# Substitutions in a minibinder against a family 2 glycosyltransferase

Target, a glycosyltransferase family 2 protein from Comamonadaceae: MNSTHPPILLTSSVVAHDTGVALSDTQERTQLALESVREWLRIDPGLRIVLCDGSGFDFSELVADRFPQADIECLPFHNDAERVRQFGRGYGEGEIVRYATKHSRFIAQAGCFAKCTSKLWVENYAECLKHWNGNMRFKGVFLDVFSPWKKTEFAYIDTRFYMVSCDSYRRYFEDAHLHIRKEQGHGLEECFRDVVREKALAHILLPIPPVIAGIGGGTGTHYRNPLKRRLKEKLRLQLVRASRDHAHLF

Starting minibinder, 93 residues: MFEDFEDFFEDDDDVDEIPSKLARVFAPQFGKEIGPDNMSVTYSKEDGKNYITFTVKNPKLIDEINKFVKEAQEFVEERFPNLKIILKLIIKN

The predicted pose of the binder on its target:
Amino acid sequence: MNSTHPPILLTSSVVAHDTGVALSDTQERTQLALESVREWLRIDPGLRIVLCDGSGFDFSELVADRFPQADIECLPFHNDAERVRQFGRGYGEGEIVRYATKHSRFIAQAGCFAKCTSKLWVENYAECLKHWNGNMRFKGVFLDVFSPWKKTEFAYIDTRFYMVSCDSYRRYFEDAHLHIRKEQGHGLEECFRDVVREKALAHILLPIPPVIAGIGGGTGTHYRNPLKRRLKEKLRLQLVRASRDHAHLF
Amino acid sequence: MFEDFEDFFEDDDDVDEIPSKLARVFAPQFGKEIGPDNMSVTYSKEDGKNYITFTVKNPKLIDEINKFVKEAQEFVEERFPNLKIILKLIIKN
């Protein structure tokens, strides 16, 4: 990996502000973040990683001990707890990314970044990177793709993982989280979709589905056939890419 | 009605984010049934319980609204039986 490939920006918030009851949660969240760093380095050992924690937690000693051969930049950031409580986690994430883009040496050198929520990684990142266009690549979420009588809808952008140049981020997305309206169900994901539509952006969606993975919780959910699910997602994207109304987004 | 919604939830989804994601996915579909200008779907958490609130102003399609919310409740109970998720319907005039 060299300076022309995006560094991975991992966003975390491991410390809860509320109570001492959160101490065991902090330790668990910290370990999940470190495990995602391990998984990213398994995918590509040459990645530059920017780990920015919005609760002010400094990962520097932990990453130096655990990953001494890796290029990891740790940025502790103290989010405004009152605003995060008022406007939600999407607001807090927007502030973390904005802070990281201003203070990261790796991001400044590369002029771009791939954002991923800590605890997560992208199993097919190498394939996603092949579709990096030097500008921006998002996972779009579309509804009613398989319906013969309902219009396919571009519902939102999945903000767990995306690739963006610093120029495009500053021009279009740096302030997107300031438009969150939590009381109307309008989160960061909808704000990103709104930017794409309002600015008439084109060629901004990944043409393949990113495989976002993490150390999962037991939700009681069961997929009957993971391969069938992956094939259906590929078909969904093929149909959207072929559509008159949405093809320009790819 | 909710067949394609399974495609948006993964085994490793953060349990704490599932209720807000449900609201996000329900909102566009509800808007198609009712008309987007007169409705909202919001998430809130109170006393350890997760609420997804469907709000409609001056509805014309009461039976369809009630059917949507009932089917959404059934989907949530079937798909996420271990989560404390309560769907509410508020009608404003």

The site mixes charged and hydrophobic surfaces. The binder's first helix and the acidic loop after it face the target's Lys119, Arg160, Lys232 and Arg236, while binder Phe8 rests on target Val141 and Leu143. The binder's second helix reaches target Arg89, Asp144, Glu153, Glu189 and Glu190, and its first strand lies beside target Glu183 and Gln184.

All structures and binding outcomes here are computational estimates, and none has been measured. Each candidate is built on the best design so far, the baseline, and compared with it.

## 1. Positions 11, 24 and 42

With aspartate 11 to proline, arginine 24 to glycine and threonine 42 to serine, the binder is predicted to bind much less readily.

In the baseline, loop residue Asp11 only grazes the target around Tyr223. Arg24, in the second helix, lies against target Tyr156 and forms salt bridges with Glu189 and Glu190, while Thr42 rests on target Glu183 and Gln184. The candidate has no reliable pose. Glycine removes the salt bridges and may loosen the helix, but the other substitutions could also contribute. The baseline stays.

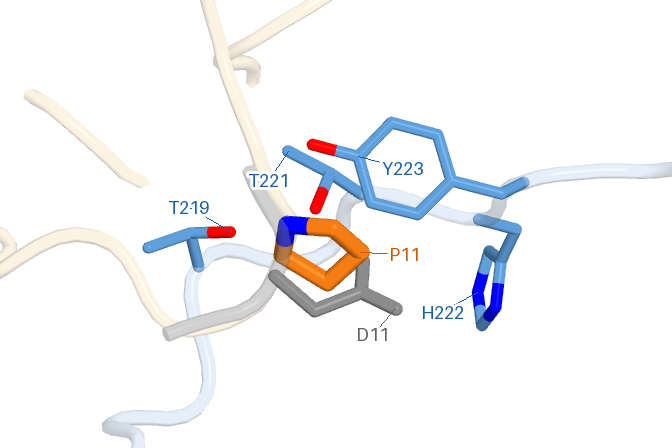
Aspartate 11 to proline, laid onto the earlier pose near target Thr219, Thr221, His222 and Tyr223, with the old side chain gray, the new one orange and target residues blue. Here and below, any dashes link polar atoms that lie close in one sampled model; the description keeps to bonds found in a majority of the models.

## 2. Positions 73 and 79

Glutamine 73 to aspartate with arginine 79 to alanine gives a loss of predicted affinity.

Both sit in the binder's third helix. Gln73 has no lasting target contact, whereas Arg79 leans on target Thr221. Alanine may be too short to do the same, and aspartate tends to weaken helices. The candidate's placement is too uncertain to tell these effects apart, and it is dropped.

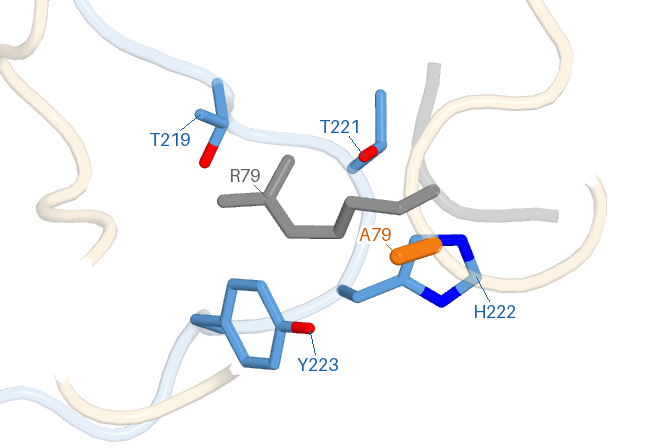
Arginine 79 to alanine, with target Thr219, Thr221, His222 and Tyr223.

## 3. Positions 13 and 24

Relative to the baseline, aspartate 13 to alanine with arginine 24 to isoleucine is predicted to strongly disfavor complex formation.

Binder Asp13 pairs with target Arg160, and binder Arg24 with target Glu189 and Glu190. Neither hydrocarbon replacement can form a salt bridge, which plausibly explains why no dependable pose emerges. Neither is kept.

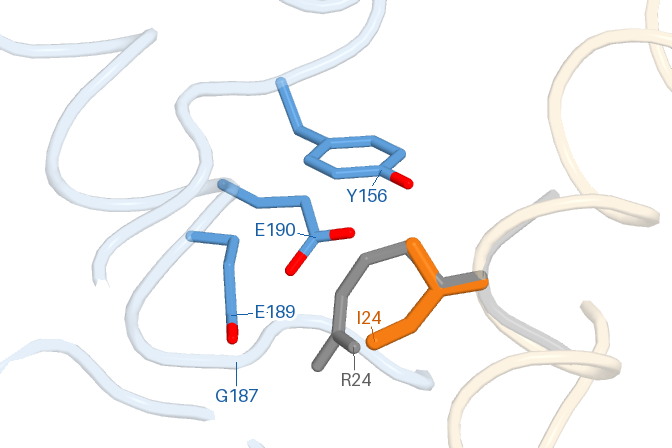
Arginine 24 to isoleucine, laid onto the earlier pose beside target Tyr156, Glu189 and Glu190.

## 4. Positions 10 and 18

For the candidate with glutamate 10 to glutamine and isoleucine 18 to leucine, predicted affinity falls sharply.

Binder Glu10 brushes a largely basic patch that includes target Lys139, Arg160 and Arg229, and binder Ile18 sits against target Thr219. The candidate cannot be placed with confidence. Losing a negative charge may matter here, though such light contacts hardly explain so large a drop. The baseline stands.

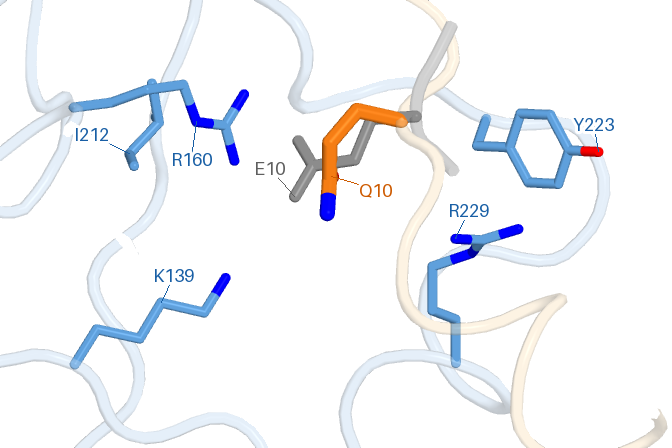
Glutamate 10 to glutamine, with target Lys139, Arg160, Ile212, Tyr223 and Arg229.

## 5. Positions 9 and 40

With phenylalanine 9 to isoleucine and serine 40 to tyrosine, the binder is expected to bind much more readily.

In the first strand, Ser40 scarcely reaches target Gln184, whereas Tyr40 packs against it. In the loop, Phe9 makes a backbone hydrogen bond to target Arg229, which Ile9 only skims. Binder Ile18 also leaves target Thr219. The ring's broader surface is a plausible source of the gain, although it is not tested alone. This candidate becomes the baseline.

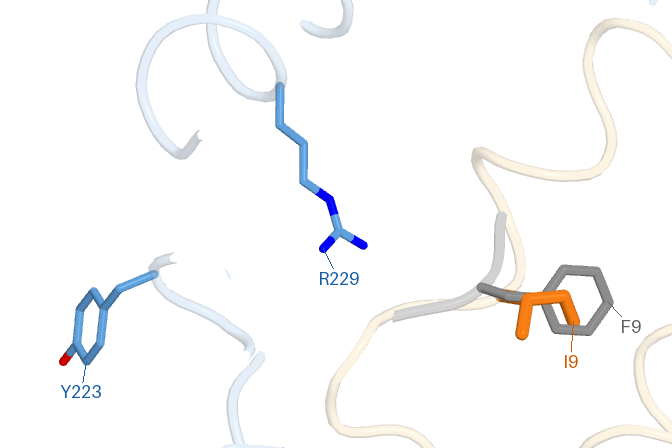
Phenylalanine 9 to isoleucine, with target Tyr223 and Arg229.

## 6. Positions 11 and 12

Aspartate 11 to valine with aspartate 12 to threonine brings a large loss of predicted affinity.

Binder Asp11 now has a salt bridge with target Arg229, while Asp12 touches target Ala213 and hydrogen-bonds to the Gly214 backbone. The candidate adopts a different pose, with Val11 against target Val141, Tyr156 and Asp158, and Thr12 just reaching Tyr156 and Glu189. The new packing apparently fails to replace the loop's polar contacts. Both substitutions are discarded.

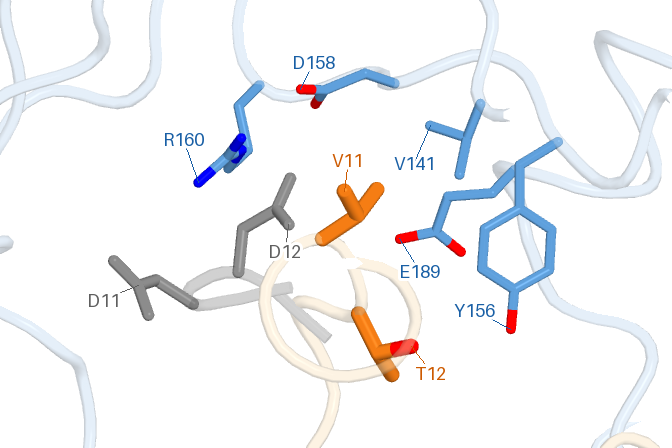
Aspartate 11 to valine and aspartate 12 to threonine, with the old binder laid onto the new pose near target Val141, Tyr156, Asp158 and Glu189.

## 7. Positions 10 and 24

Against the baseline, glutamate 10 to threonine with arginine 24 to alanine appears in the prediction to strongly disfavor the complex.

Binder Glu10 lies along target Arg229, and Arg24 still engages target Tyr156, Glu189 and Glu190. Both replacements are short and neutral, and no trustworthy pose results. Alanine suits helices, so lost charge and reach seem likelier causes than a damaged helix. The baseline is unchanged.

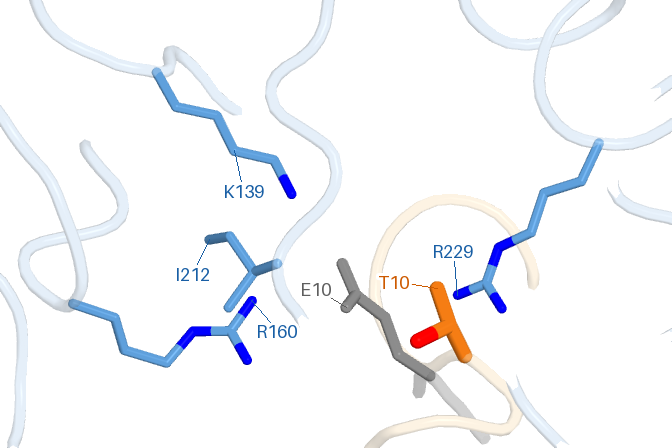
Glutamate 10 to threonine, laid onto the earlier pose near target Lys139, Arg160, Ile212 and Arg229.

## 8. Positions 24 and 32

For arginine 24 to alanine with lysine 32 to proline, computed affinity drops steeply.

Binder Lys32 forms a salt bridge with target Asp144, hydrogen-bonds to the Lys151 backbone and rests on Glu153. Replacing it along with Arg24 strips the second helix of its charge pairing with both acidic patches, and proline may also distort the helix. The candidate has no well-defined pose and is set aside.

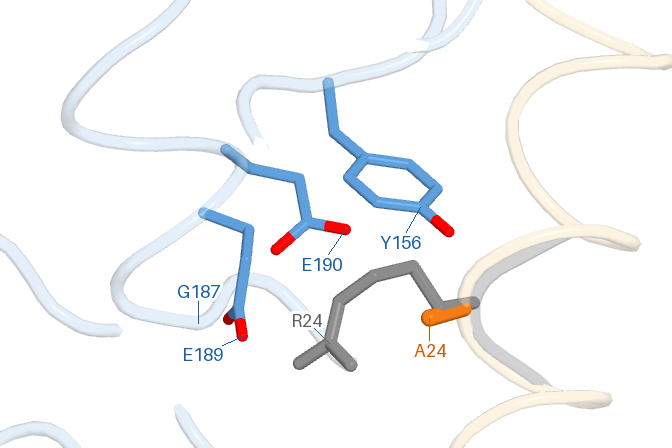
Arginine 24 to alanine, laid onto the earlier pose beside target Tyr156, Glu189 and Glu190.

## 9. Positions 10 and 24

With glutamate 10 to aspartate and arginine 24 to histidine, the binder is modelled as binding far less readily.

Aspartate keeps the charge beside target Arg229 but has less reach. Histidine is shorter than arginine and mostly neutral, making it a poor partner for target Glu189 and Glu190. The pose is again unresolved, and the baseline stays. Glycine, isoleucine, alanine and histidine at binder position 24 all accompany large losses, suggesting a need for a long, positive side chain, though none is tested alone.

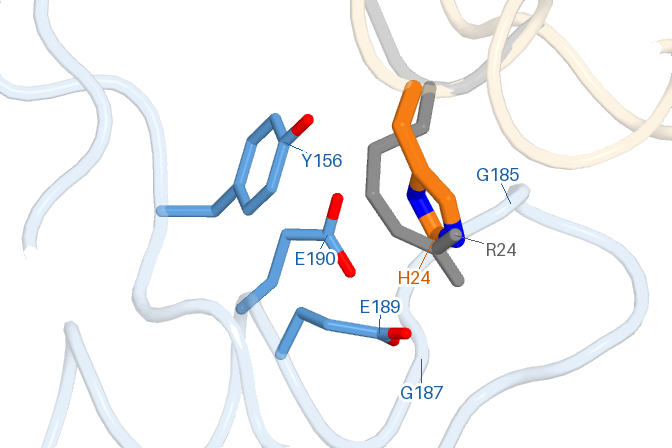
Arginine 24 to histidine, with target Tyr156, Glu189 and Glu190.

## 10. Positions 18 and 27

Isoleucine 18 to threonine with alanine 27 to serine yields a gain in predicted affinity.

Neither of these second-helix positions contacts the target steadily, before or after, so their own contacts do not explain the result. The pose shifts, bringing binder Asp13 and Asp14 against target Tyr223 and letting Asp13 hydrogen-bond to the Arg224 backbone. The benefit may therefore be indirect. Both substitutions are carried forward.

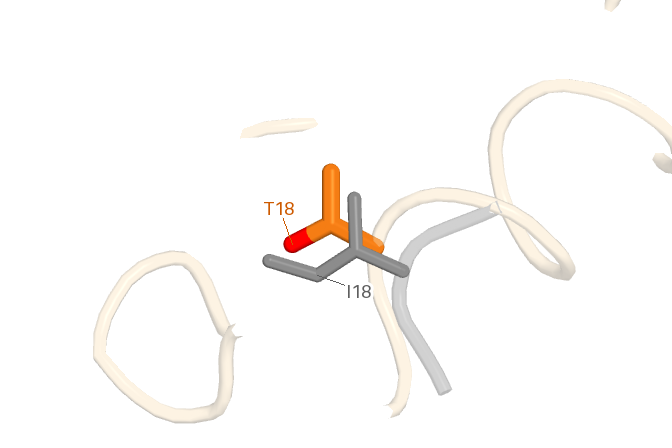
Isoleucine 18 to threonine, with no target residue close enough to be drawn.

## 11. Positions 4, 25 and 43

Relative to the baseline, aspartate 4 to glutamate, valine 25 to leucine and tyrosine 43 to tryptophan are together predicted to strongly favor complex formation.

Like Asp4, binder Glu4 hydrogen-bonds to the backbone of target Asp144 despite their like charges, but the longer side chain also reaches target Leu143. Binder Leu25 keeps valine's contact with that leucine. In the first strand, Trp43 packs against target Arg89, where tyrosine has no persistent target contact. A broad indole ring suits arginine's flat, charged end.

The pose shifts again. Binder Asp13 and Asp14 give up their contacts with target Tyr223 and Arg224. Binder Glu10 takes over, resting on Tyr223, making a backbone-to-backbone hydrogen bond with Arg224 and forming a salt bridge with target Arg160. No single substitution can be credited, and all three enter the baseline.

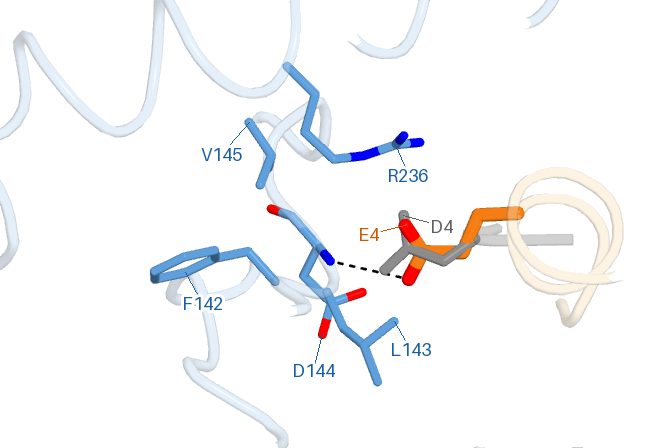
Aspartate 4 to glutamate, with target Phe142, Leu143, Asp144 and Arg236.

## 12. Positions 29, 32 and 40

For glutamine 29 to lysine, lysine 32 to proline and tyrosine 40 to serine, predicted affinity falls a long way.

Binder Gln29 touches target Leu143 and hydrogen-bonds to Asp144, whereas Lys29 sits near the like-charged target Lys150. Pro32 keeps none of lysine's contacts, and Ser40 trades packing on target Gln184 for a faint touch on Glu183.

As the pose shifts, binder Glu10 and Asp16 lose their backbone hydrogen bonds to target Arg224 and Arg89, respectively, and binder Asp11 leaves target Tyr223. Any of the substitutions could contribute, and none is kept.

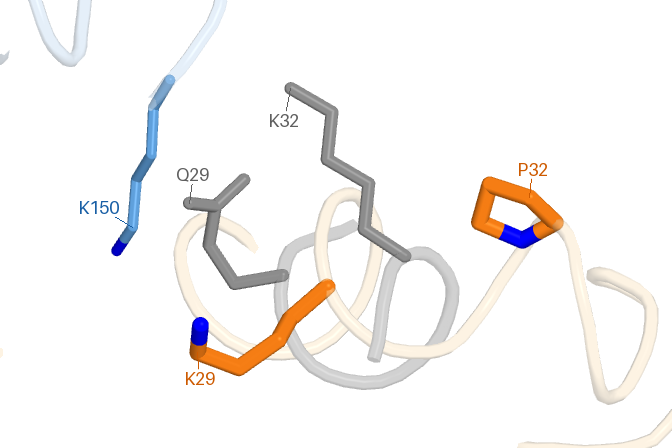
Lysine 32 to proline and glutamine 29 to lysine, with the old binder laid onto the new pose near target Lys150.

## 13. Positions 12, 13 and 29

With aspartate 12 to asparagine, aspartate 13 to methionine and glutamine 29 to arginine, the binder is predicted to bind much less readily.

Asn12 loses aspartate's salt bridge with target Arg224, and binder position 13 makes only glancing contacts either way. Arg29 forms a salt bridge with target Asp144, but it leaves Leu143 and approaches the positive Lys150.

Binder Asp11 gains a salt bridge with target Arg229, and Pro28 meets target Ala155, yet the Glu10, Asp11 and Asp16 contacts lost in candidate 12 disappear again. The new contacts apparently do not compensate, and the baseline holds.

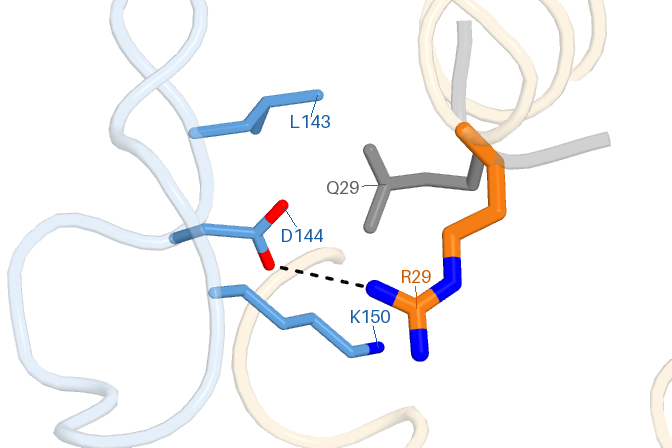
Glutamine 29 to arginine, with target Leu143, Asp144 and Lys150.

## 14. Positions 12 and 42

Aspartate 12 to asparagine with threonine 42 to glycine lowers predicted affinity.

Neutral Asn12 again gives up the salt bridge with target Arg224. Gly42, lacking a side chain, merely skirts target Glu183 and Gln184, where threonine packs. The same Glu10, Asp11 and Asp16 contacts vanish, as they do in candidate 12 with Asp12 intact, so they seem sensitive to various changes. The candidate is not adopted.

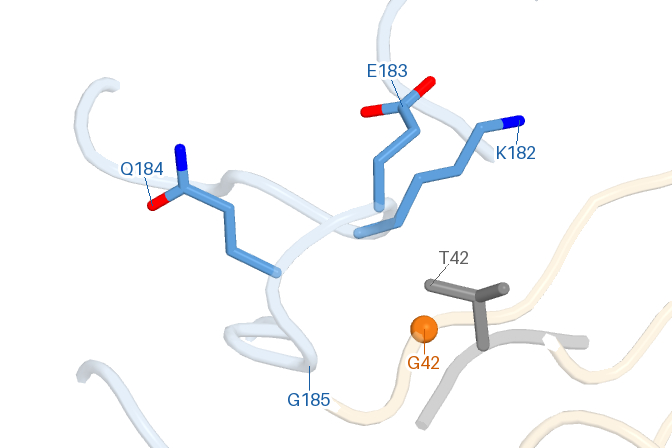
Threonine 42 to glycine, with target Lys182, Glu183, Gln184 and Gly185.

## The best design and what the target favors

Candidate 11 is the best overall, with a confidently modelled interface and much better predicted binding than the start. It carries Glu4, Ile9, Thr18, Leu25, Ser27, Tyr40 and Trp43.

Final sequence: MFEEFEDFIEDDDDVDETPSKLARLFSPQFGKEIGPDNMYVTWSKEDGKNYITFTVKNPKLIDEINKFVKEAQEFVEERFPNLKIILKLIIKN

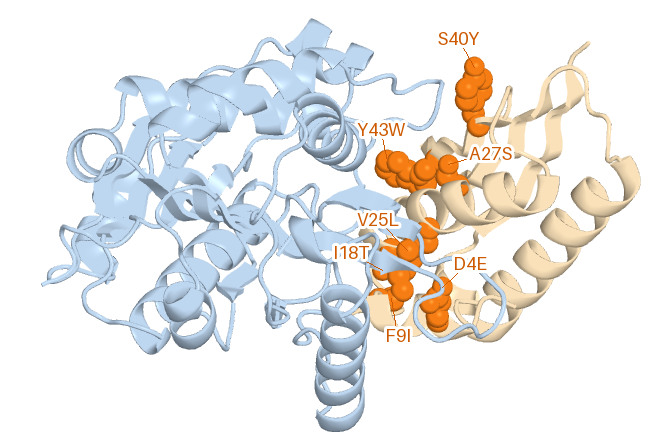
The final complex, with the target pale blue, the binder pale orange and side chains that differ from the start as orange spheres.

The predictions favor matching each charged patch with its opposite. Binder Asp7 pairs with target Lys232 and Arg236, Glu10 with Arg160, Asp12 with Arg224, and Glu17 with Arg89. Long, positive side chains suit the acidic patches, with binder Arg24 at target Glu189 and Glu190, and binder Lys32 at target Asp144.

They also favor covering target Leu143 with hydrophobic Phe8 and Leu25, flanked by the hydrogen-bonding Glu4 and Gln29. On the binder's first strand, the preferred design has aromatic rings at 40 and 43, against target Gln184 and Arg89, and threonine at 42.

The predictions disfavor replacing Arg24, neutralizing or shortening Glu10, removing the charge at Asp12, and placing proline at 32, glycine at 42 or a positive residue at 29 near target Lys150. Because every candidate combines substitutions, each of these preferences is an inference from changes made together.